Mutating a minibinder against a bacterial anti-sigma factor antagonist

The target is a bacterial anti-sigma factor antagonist: MEINITQKDNLQIATIKGDIDSSVASEVTETIVPLVTENAKIILDMTEVEYMSSAGLRILLSTHRQATAKEAKLILVGLSEDIKDTMSVTGFLDFFTVSDSIDDAKKQLEG

The starting binder is: GDEIRRAYREFLDIYDNGSPGRHYERWHDLFMTVYRSAEAEGDRRLMRDLREKFRPFIIAFLRADSDDDEASFIRRFREARQ

Backbone model:
Amino acid sequence: MEINITQKDNLQIATIKGDIDSSVASEVTETIVPLVTENAKIILDMTEVEYMSSAGLRILLSTHRQATAKEAKLILVGLSEDIKDTMSVTGFLDFFTVSDSIDDAKKQLEG
Amino acid sequence: GDEIRRAYREFLDIYDNGSPGRHYERWHDLFMTVYRSAEAEGDRRLMRDLREKFRPFIIAFLRADSDDDEASFIRRFREARQ
């Protein structure tokens, strides 16, 4: 599992590659949550994440909670159909903004 | 089957005892196991019940300032169930 962070046009894009499970949960949390600063604009690019366990969903909730506290905006990009379905049936999806591409996410953040 | 009934009973035990925070990964797996079985059988009432019992966990988690101790989570979870 690998995370790369780039900054473009006053936003941060965190690209996650590989599976997200409990074995990497601390590493993902410690990398992603600090990006959520006051009024931040954050894209989590999950296009290359094939599997995310329930531990990964909890990390997304933690990141969302921080974004709410900091009045930051968080968009999830590239959720696989399996991940999106699990999030939908559990009710997690109700709490997130999702987009199919980074370009669409940028438009949502500008609008 | 008997495995699904046991899974549902365990899901309800964790829900009733207010410990889904401590047992979150197991509880989430139990939710999915029972939900997928209900979905395959067209049991919309059970699907709705599972979602209604799961949602208070999400709300209780989001209402915390940060990750907190189990006792504090249990109190918020019980409040969210109401």

Every structure and every effect on binding described here comes from computation, not from experiment.

Does H28F make the binder stickier to the target in the prediction? H28, on the binder's second helix, rests against target S54, L57 and T90.

Yes, stickier, and H28F joins the baseline. F28 keeps the same neighbours, while binder R51 reaches target V89 and binder Y24 leaves target F92. A nonpolar ring probably suits this partly hydrophobic patch better than polar histidine does.

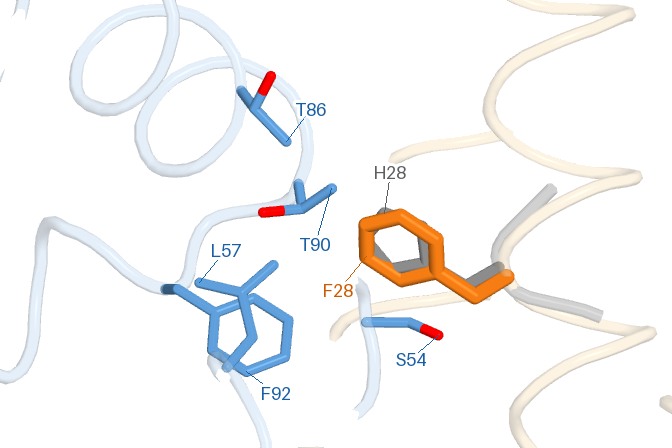
H28F is shown near target S54, L57 and T90, with the old side chain gray, the new one orange and target residues blue. Each close-up shows one of several predicted models, with close polar atoms joined by dashes; the text goes by what most predictions agree on, which may be fewer bonds.

What does Y24E do to predicted affinity? Y24, on the second helix, lies against target S54 and R58 and hydrogen-bonds to the S54 backbone.

It lowers it sharply, so the baseline stays. E24 forms a salt bridge with target R58 but loses S54, and binder L62 slips off target H64 and R65. The charge pair apparently cannot replace the packing of an aromatic ring.

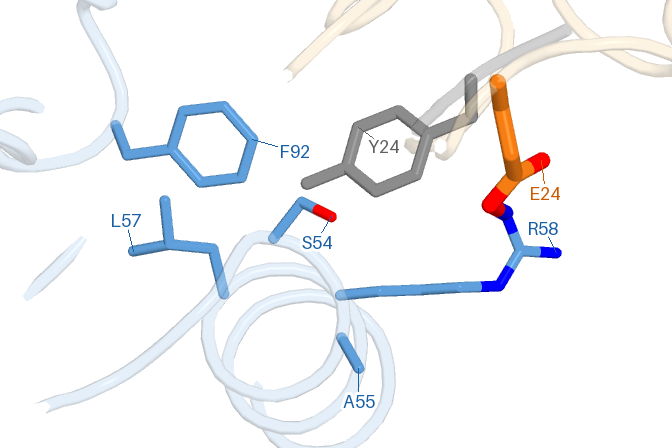
Y24E is shown with target S54, A55, L57, R58 and F92.

Is predicted binding better after R36Y+R51F+I58Y, or not? R36, on the second helix, pairs with target D85. On the third helix, R51 touches target V89, and I58 nestles among target L61, G91, F92 and F95.

Not better but far worse, and the candidate is dropped. It cannot be placed reliably on the target, so its contacts are unknown. Tyrosine may be too bulky for the space I58 fills, though the loss of either arginine could also matter.

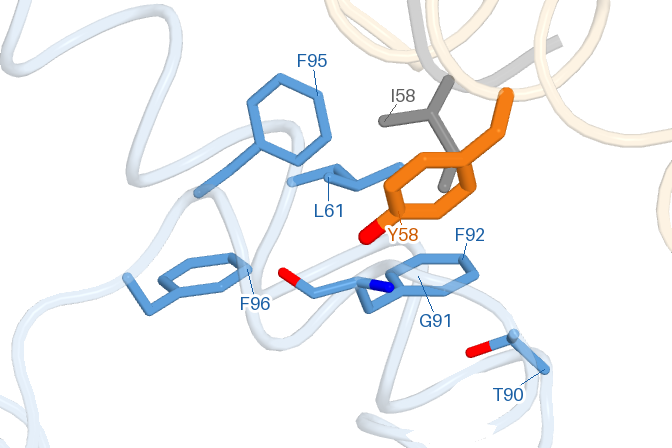
I58Y is overlaid on the earlier design's pose, near target L61, G91, F92 and F95.

Is the binder predicted to be stickier with R51L+I58R+L62R? Binder R51 meets target V89, I58 sits in the patch around target F92, and L62, also on the third helix, contacts target L61, H64, R65 and F95.

No, much less sticky, and the baseline holds. L51 only grazes target V89, the new R58 keeps target G91 and F92, and R62 keeps just target F95. Both arginines lose target L61. Putting charges on a hydrophobic surface near target R65 is a likely cost, though no mutation is tested alone.

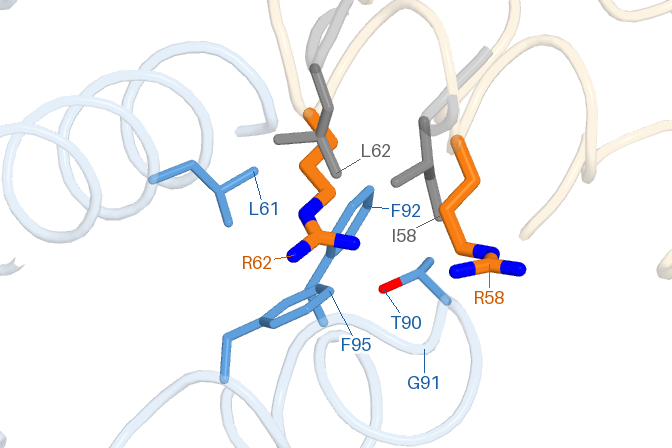
I58R+L62R is shown near target L61, G91, F92 and F95, with the old binder laid onto the new pose.

Can you tell what G21N+D29E+F54M does to computed affinity? Binder G21, in a loop, and D29, on the second helix, have no stable contact with the target. F54, on the third helix, leans on target T90 and F92.

It raises it, and all three mutations join H28F in the baseline. N21 brushes target R58, E29 still has no steady partner, and M54 keeps target T90 and F92. Binder F28 gains target F92 and binder D67 hydrogen-bonds to target S62, while binder F61 loses its packing against target S62 and R65. Flexible methionine may let F28 settle in, but the credit belongs to the set.

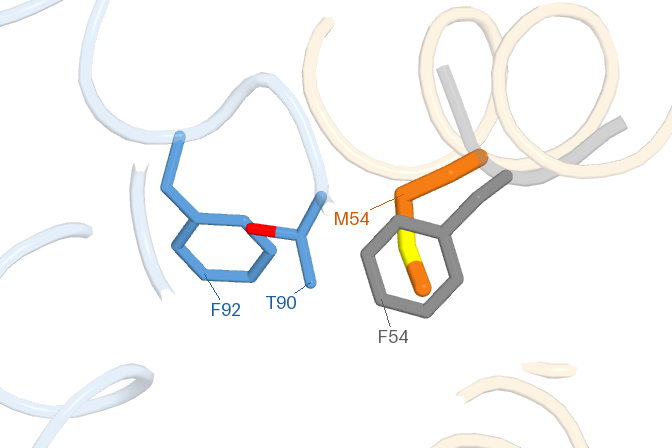
F54M is shown beside target T90 and F92.

Is modelled binding better after M32L, or not? M32, on the second helix, lies across target T86 and V89.

Not better, just about unchanged, so M32 stays. L32 holds target T86 and lets go of V89. That loss may be cheap because other binder residues, including F31 and Y35, also cover target V89.

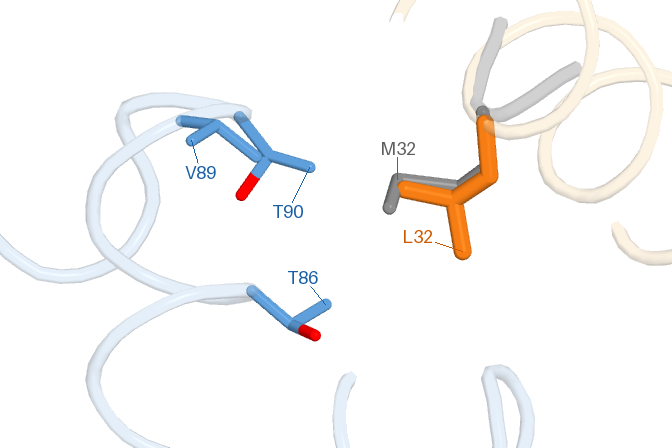
M32L is shown with target T86, V89 and T90.

Does F28V+L62A+D67E make the modelled binder stickier? Binder F28 now touches target S54, L57, T86, T90 and F92, and L62 touches target L61, H64, R65 and F95. From a loop, D67 hydrogen-bonds to target S62 and pairs with target R65.

No, far less sticky, and none of it is kept. V28 reaches only target S54, A62 only target F95, and E67 has no lasting contact despite keeping its charge. Shrinking the hydrophobic side chains probably leaves gaps, and the lost polar links may add to the cost.

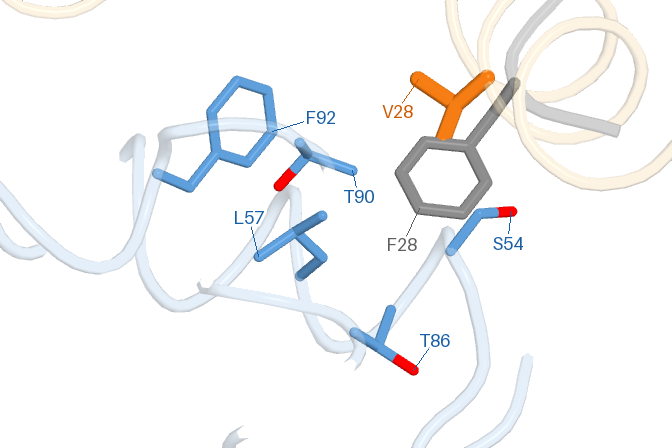
F28V is shown with target S54, L57, T86, T90 and F92.

What does F31Y do to expected affinity? F31, on the second helix, sits against target V89 and T90.

It leaves it about the same, and the baseline keeps F31. Y31 preserves those contacts and adds a hydrogen bond to the target V89 backbone, while binder R55 loses target D94 and F95. The new bond may only repay the cost of taking the hydroxyl out of water, or be offset by the losses at R55.

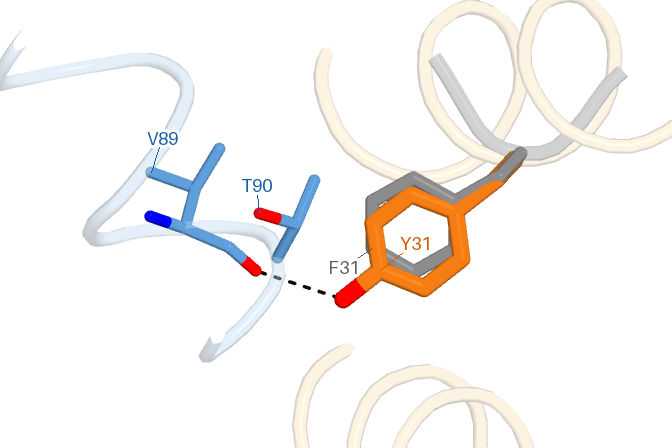
F31Y is shown beside target V89 and T90.

Is binding predicted to be better after E25I+F61I+L62N, or not? E25, on the second helix, skims target S54 and A55. F61, on the third, lies against target R58 and L61, with a backbone hydrogen bond to target R65. Binder L62 spans target L61, H64, R65 and F95.

No, it is much worse, and the baseline stands. I25 grazes target Y51 and I61 keeps only target L61. N62 retains target F95 and makes a backbone hydrogen bond to target R65. Reduced hydrophobic cover from the third helix is a plausible cause, although the mutations cannot be separated.

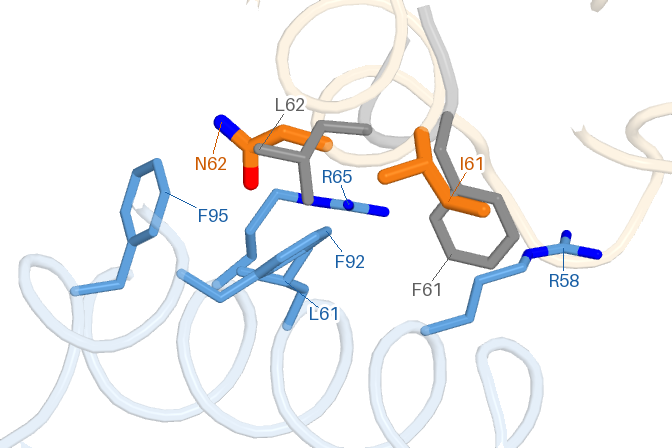
F61I+L62N is shown near target R58, L61, R65 and F95, with the old binder laid onto the new pose.

Is R55K expected to make the binder stickier? R55, on the third helix, forms a salt bridge with target D94 and rests on target F95.

No, about equally sticky, so R55 remains. K55 makes no steady contact with the target. Since losing both partners costs so little, the salt bridge is probably a minor contributor, as charge pairs exposed to water often are.

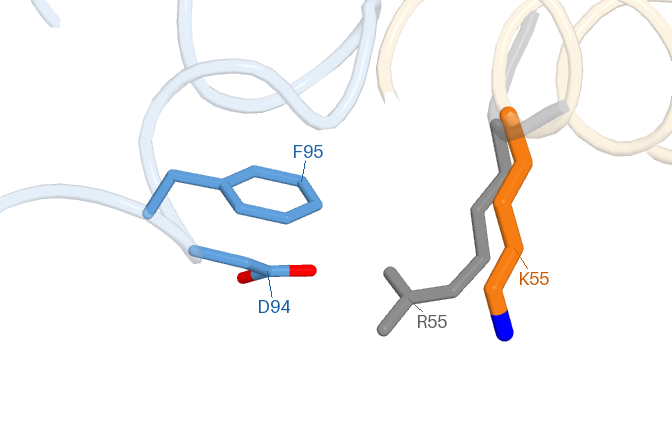
R55K is shown with target D94 and F95.

Can you tell what Y35V does to predicted affinity? Y35, on the second helix, touches target V89.

It leaves it essentially unchanged, and Y35 stays. V35 hardly reaches target V89. Binder R51 takes over the salt bridge to target D94 from R55 and meets target G91, while binder E39 comes near the like charge of target D85. The ring seems dispensable, perhaps because these shifts balance out.

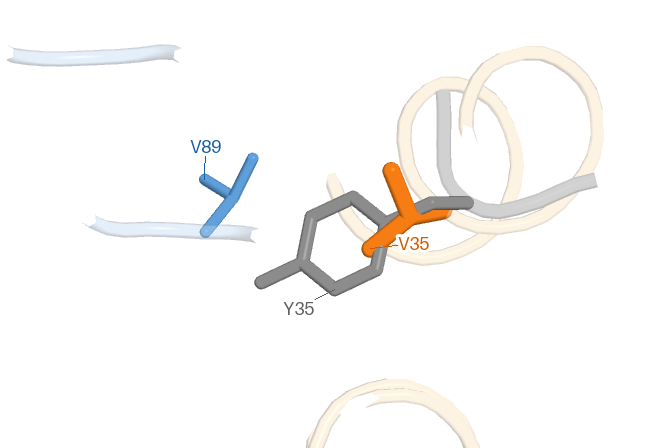
Y35V is shown next to target V89.

Is computed binding better after A64L, or not? A64, in a binder loop, makes only glancing contact with target R65.

Not better, about the same, and the mutation is left out. L64 makes a backbone hydrogen bond to target R65. The larger side chain gains no packing, which may explain why it adds nothing.

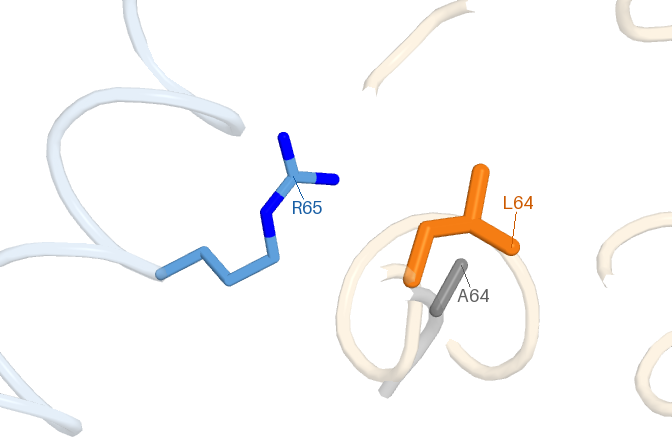
A64L is shown next to target R65.

Does R55N make the binder stickier in the prediction? In the baseline, binder R55 still pairs with target D94 and lies against target F95.

No, about as sticky as before, and the baseline is unchanged. Short, neutral N55 only brushes target F95. Together with R55K, this suggests that the position needs neither a long side chain nor a positive charge.

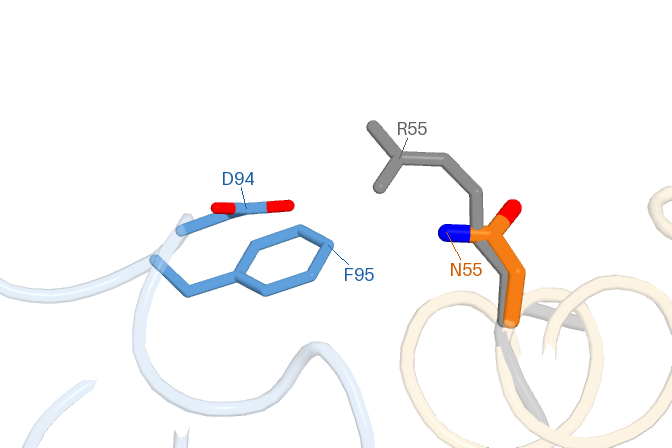
R55N is shown with target D94 and F95.

What does Y24F+E25D+F61L do to modelled affinity? Binder Y24 contacts target S54 and R58 and hydrogen-bonds to the S54 backbone, and E25 skims target S54 and A55. Binder F61 covers target R58 and L61 and bonds through its backbone to target R65.

It lowers it, so the candidate is set aside. F24 keeps its packing without the hydrogen bond, D25 hydrogen-bonds to target S54, and the new leucine keeps target L61 and R65 but loses R58. Binder F28 also leaves target F92. The missing hydroxyl, the shorter acid or the lost ring at 61 could each contribute.

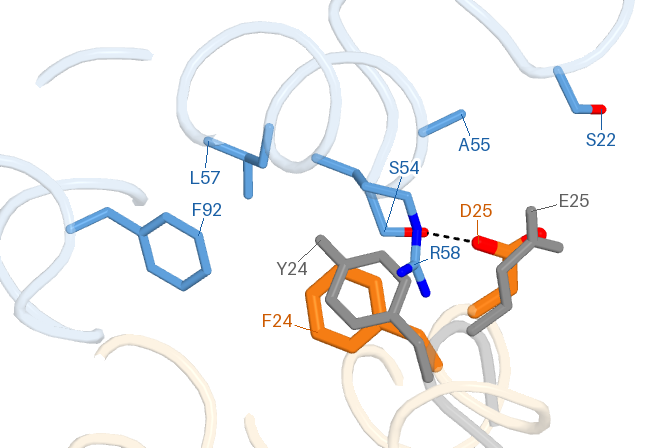
Y24F+E25D is shown near target S54, A55, R58 and F92.

Is predicted binding better after F31N+F61H+L62A, or not? Binder F31 covers target V89 and T90, F61 meets target R58, L61 and R65, and L62 touches target L61, H64, R65 and F95.

No, it is far worse, and nothing carries forward. The prediction finds no dependable arrangement for the pair, so there are no new contacts to inspect. Removing hydrophobic surface from both contacting helices at once probably leaves too little to hold the binder in place.

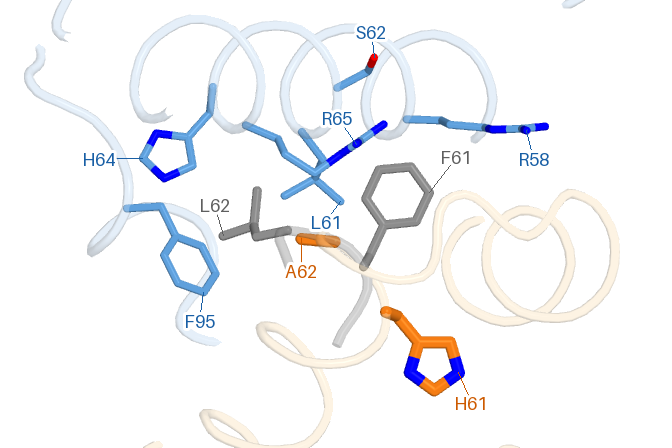
F61H+L62A is shown with target R58, L61, H64, R65 and F95.

Does Y24F alone make the modelled binder stickier? The ring of binder Y24 rests on target S54 and R58, and its hydroxyl bonds to the S54 backbone.

No, about equally sticky, so Y24 is retained. F24 loses the bond, keeps the packing and picks up target F92 as binder F28 releases it. Binder N21 gains hydrogen bonding to target R58. Set beside Y24E, this suggests that the ring matters more than the hydroxyl. It also points to E25D, F61L or the combination as the source of the drop with Y24F+E25D+F61L.

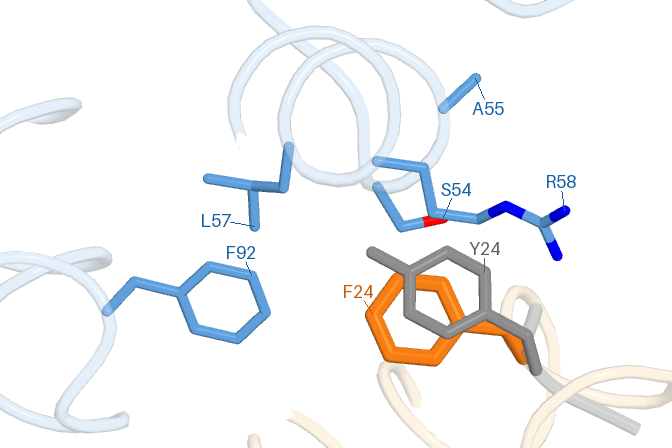
Y24F is shown with target S54, A55, L57, R58 and F92.

Can you tell what F28T+L62I+S66Q does to expected affinity? Binder F28 sits among target S54, L57, T86, T90 and F92, and L62 among target L61, H64, R65 and F95. S66, in a binder loop, grazes target R65.

It lowers it, and the baseline stays. T28 scarcely reaches target S54, and I62 keeps only target H64 and F95. Binder Q66 hydrogen-bonds to the target's own Q66, but binder D67 loses its links to target S62 and R65. The lost packing and polar links likely outweigh the new bond, with no single mutation isolated as the cause.

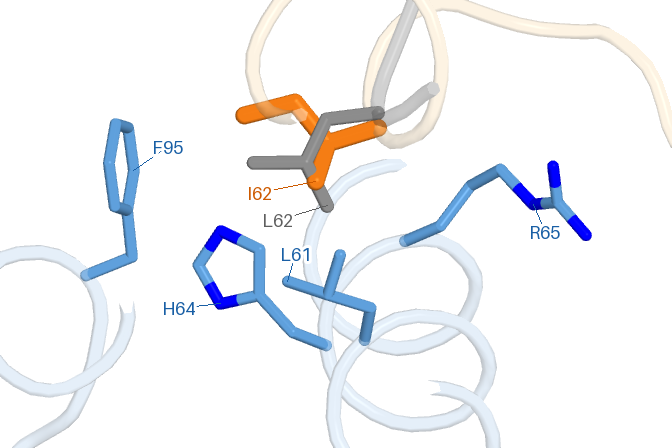
L62I is shown with target L61, H64, R65 and F95.

Is computed binding better after F28Q, or not? Only binder F28 changes, the ring that touches target S54, L57, T86, T90 and F92.

No, it is worse, so F28 stays. Q28 holds on to target S54 alone. This single mutation, like H28F, supports the inference that the site prefers a large nonpolar ring to a polar side chain. The candidates carrying valine or threonine here fit that reading too.

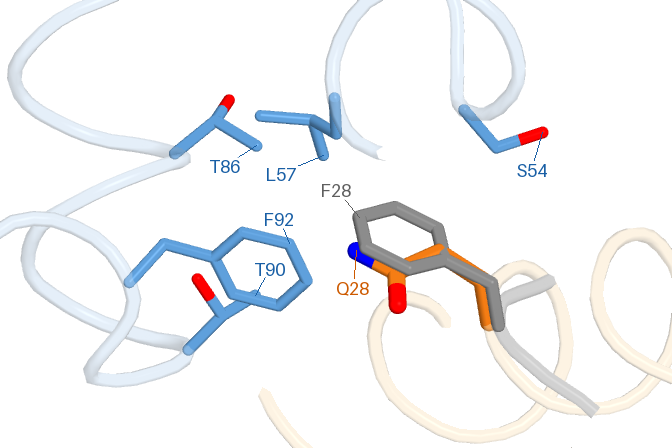
F28Q is shown with target S54, L57, T86, T90 and F92.

Is the binder predicted to be stickier with M32V+F57L+F61Q? Binder M32 lies on target T86 and V89, and F57, on the third helix, lightly brushes target L61 and F92. Binder F61 rests on target R58 and L61, with its backbone bonded to target R65.

No, less sticky, and the candidate is not kept. Binder V32 and L57 have no stable target contacts, and Q61 keeps target L61 and R65 but loses R58. Binder N21 gains hydrogen bonding to target R58, apparently too little to make up for thinner packing across the mutated sites.

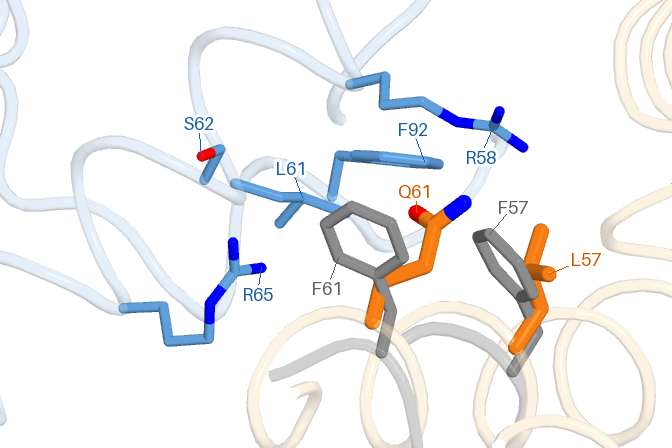
F57L+F61Q is shown with target R58, L61, S62, R65 and F92.

The best design overall carries G21N+H28F+D29E+F54M and is predicted to bind far better than the start, with a confidently modelled interface. Its sequence is: GDEIRRAYREFLDIYDNGSPNRHYERWFELFMTVYRSAEAEGDRRLMRDLREKMRPFIIAFLRADSDDDEASFIRRFREARQ

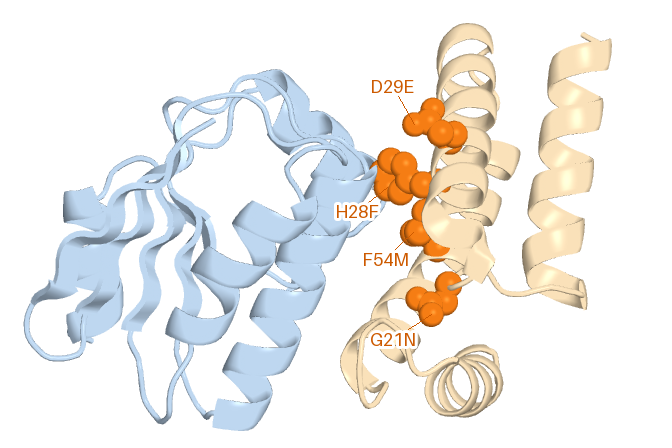
The final complex is shown with the target pale blue, the binder pale orange and the side chains that differ from the start as orange spheres.

The predictions favor a binder whose second and third helices cover the target's largely hydrophobic surface around L57, L61, V89, T90, F92 and F95. The clearest preference is for phenylalanine at binder position 28. Position 24 favors an aromatic ring against target S54 and R58, with tyrosine and phenylalanine about equal, and either ring also serves at 31. Binder I58, F61 and L62 appear to carry the third helix's share of the interface: every candidate that changes one fares worse, though always alongside other mutations. Binder M54 is favored as part of a set with N21 and E29, and D67 offers polar links to target S62 and R65 whose separate worth is untested.

Binder positions 32, 35, 55 and 64 tolerate the single mutations tried, without predicted gain. The predictions argue against small or polar residues at 28, an acid at 24, and probably charge, excess bulk or reduced hydrophobic cover at 58, 61 and 62. Above all, they favor keeping close nonpolar packing over trading it for a new hydrogen bond or salt bridge.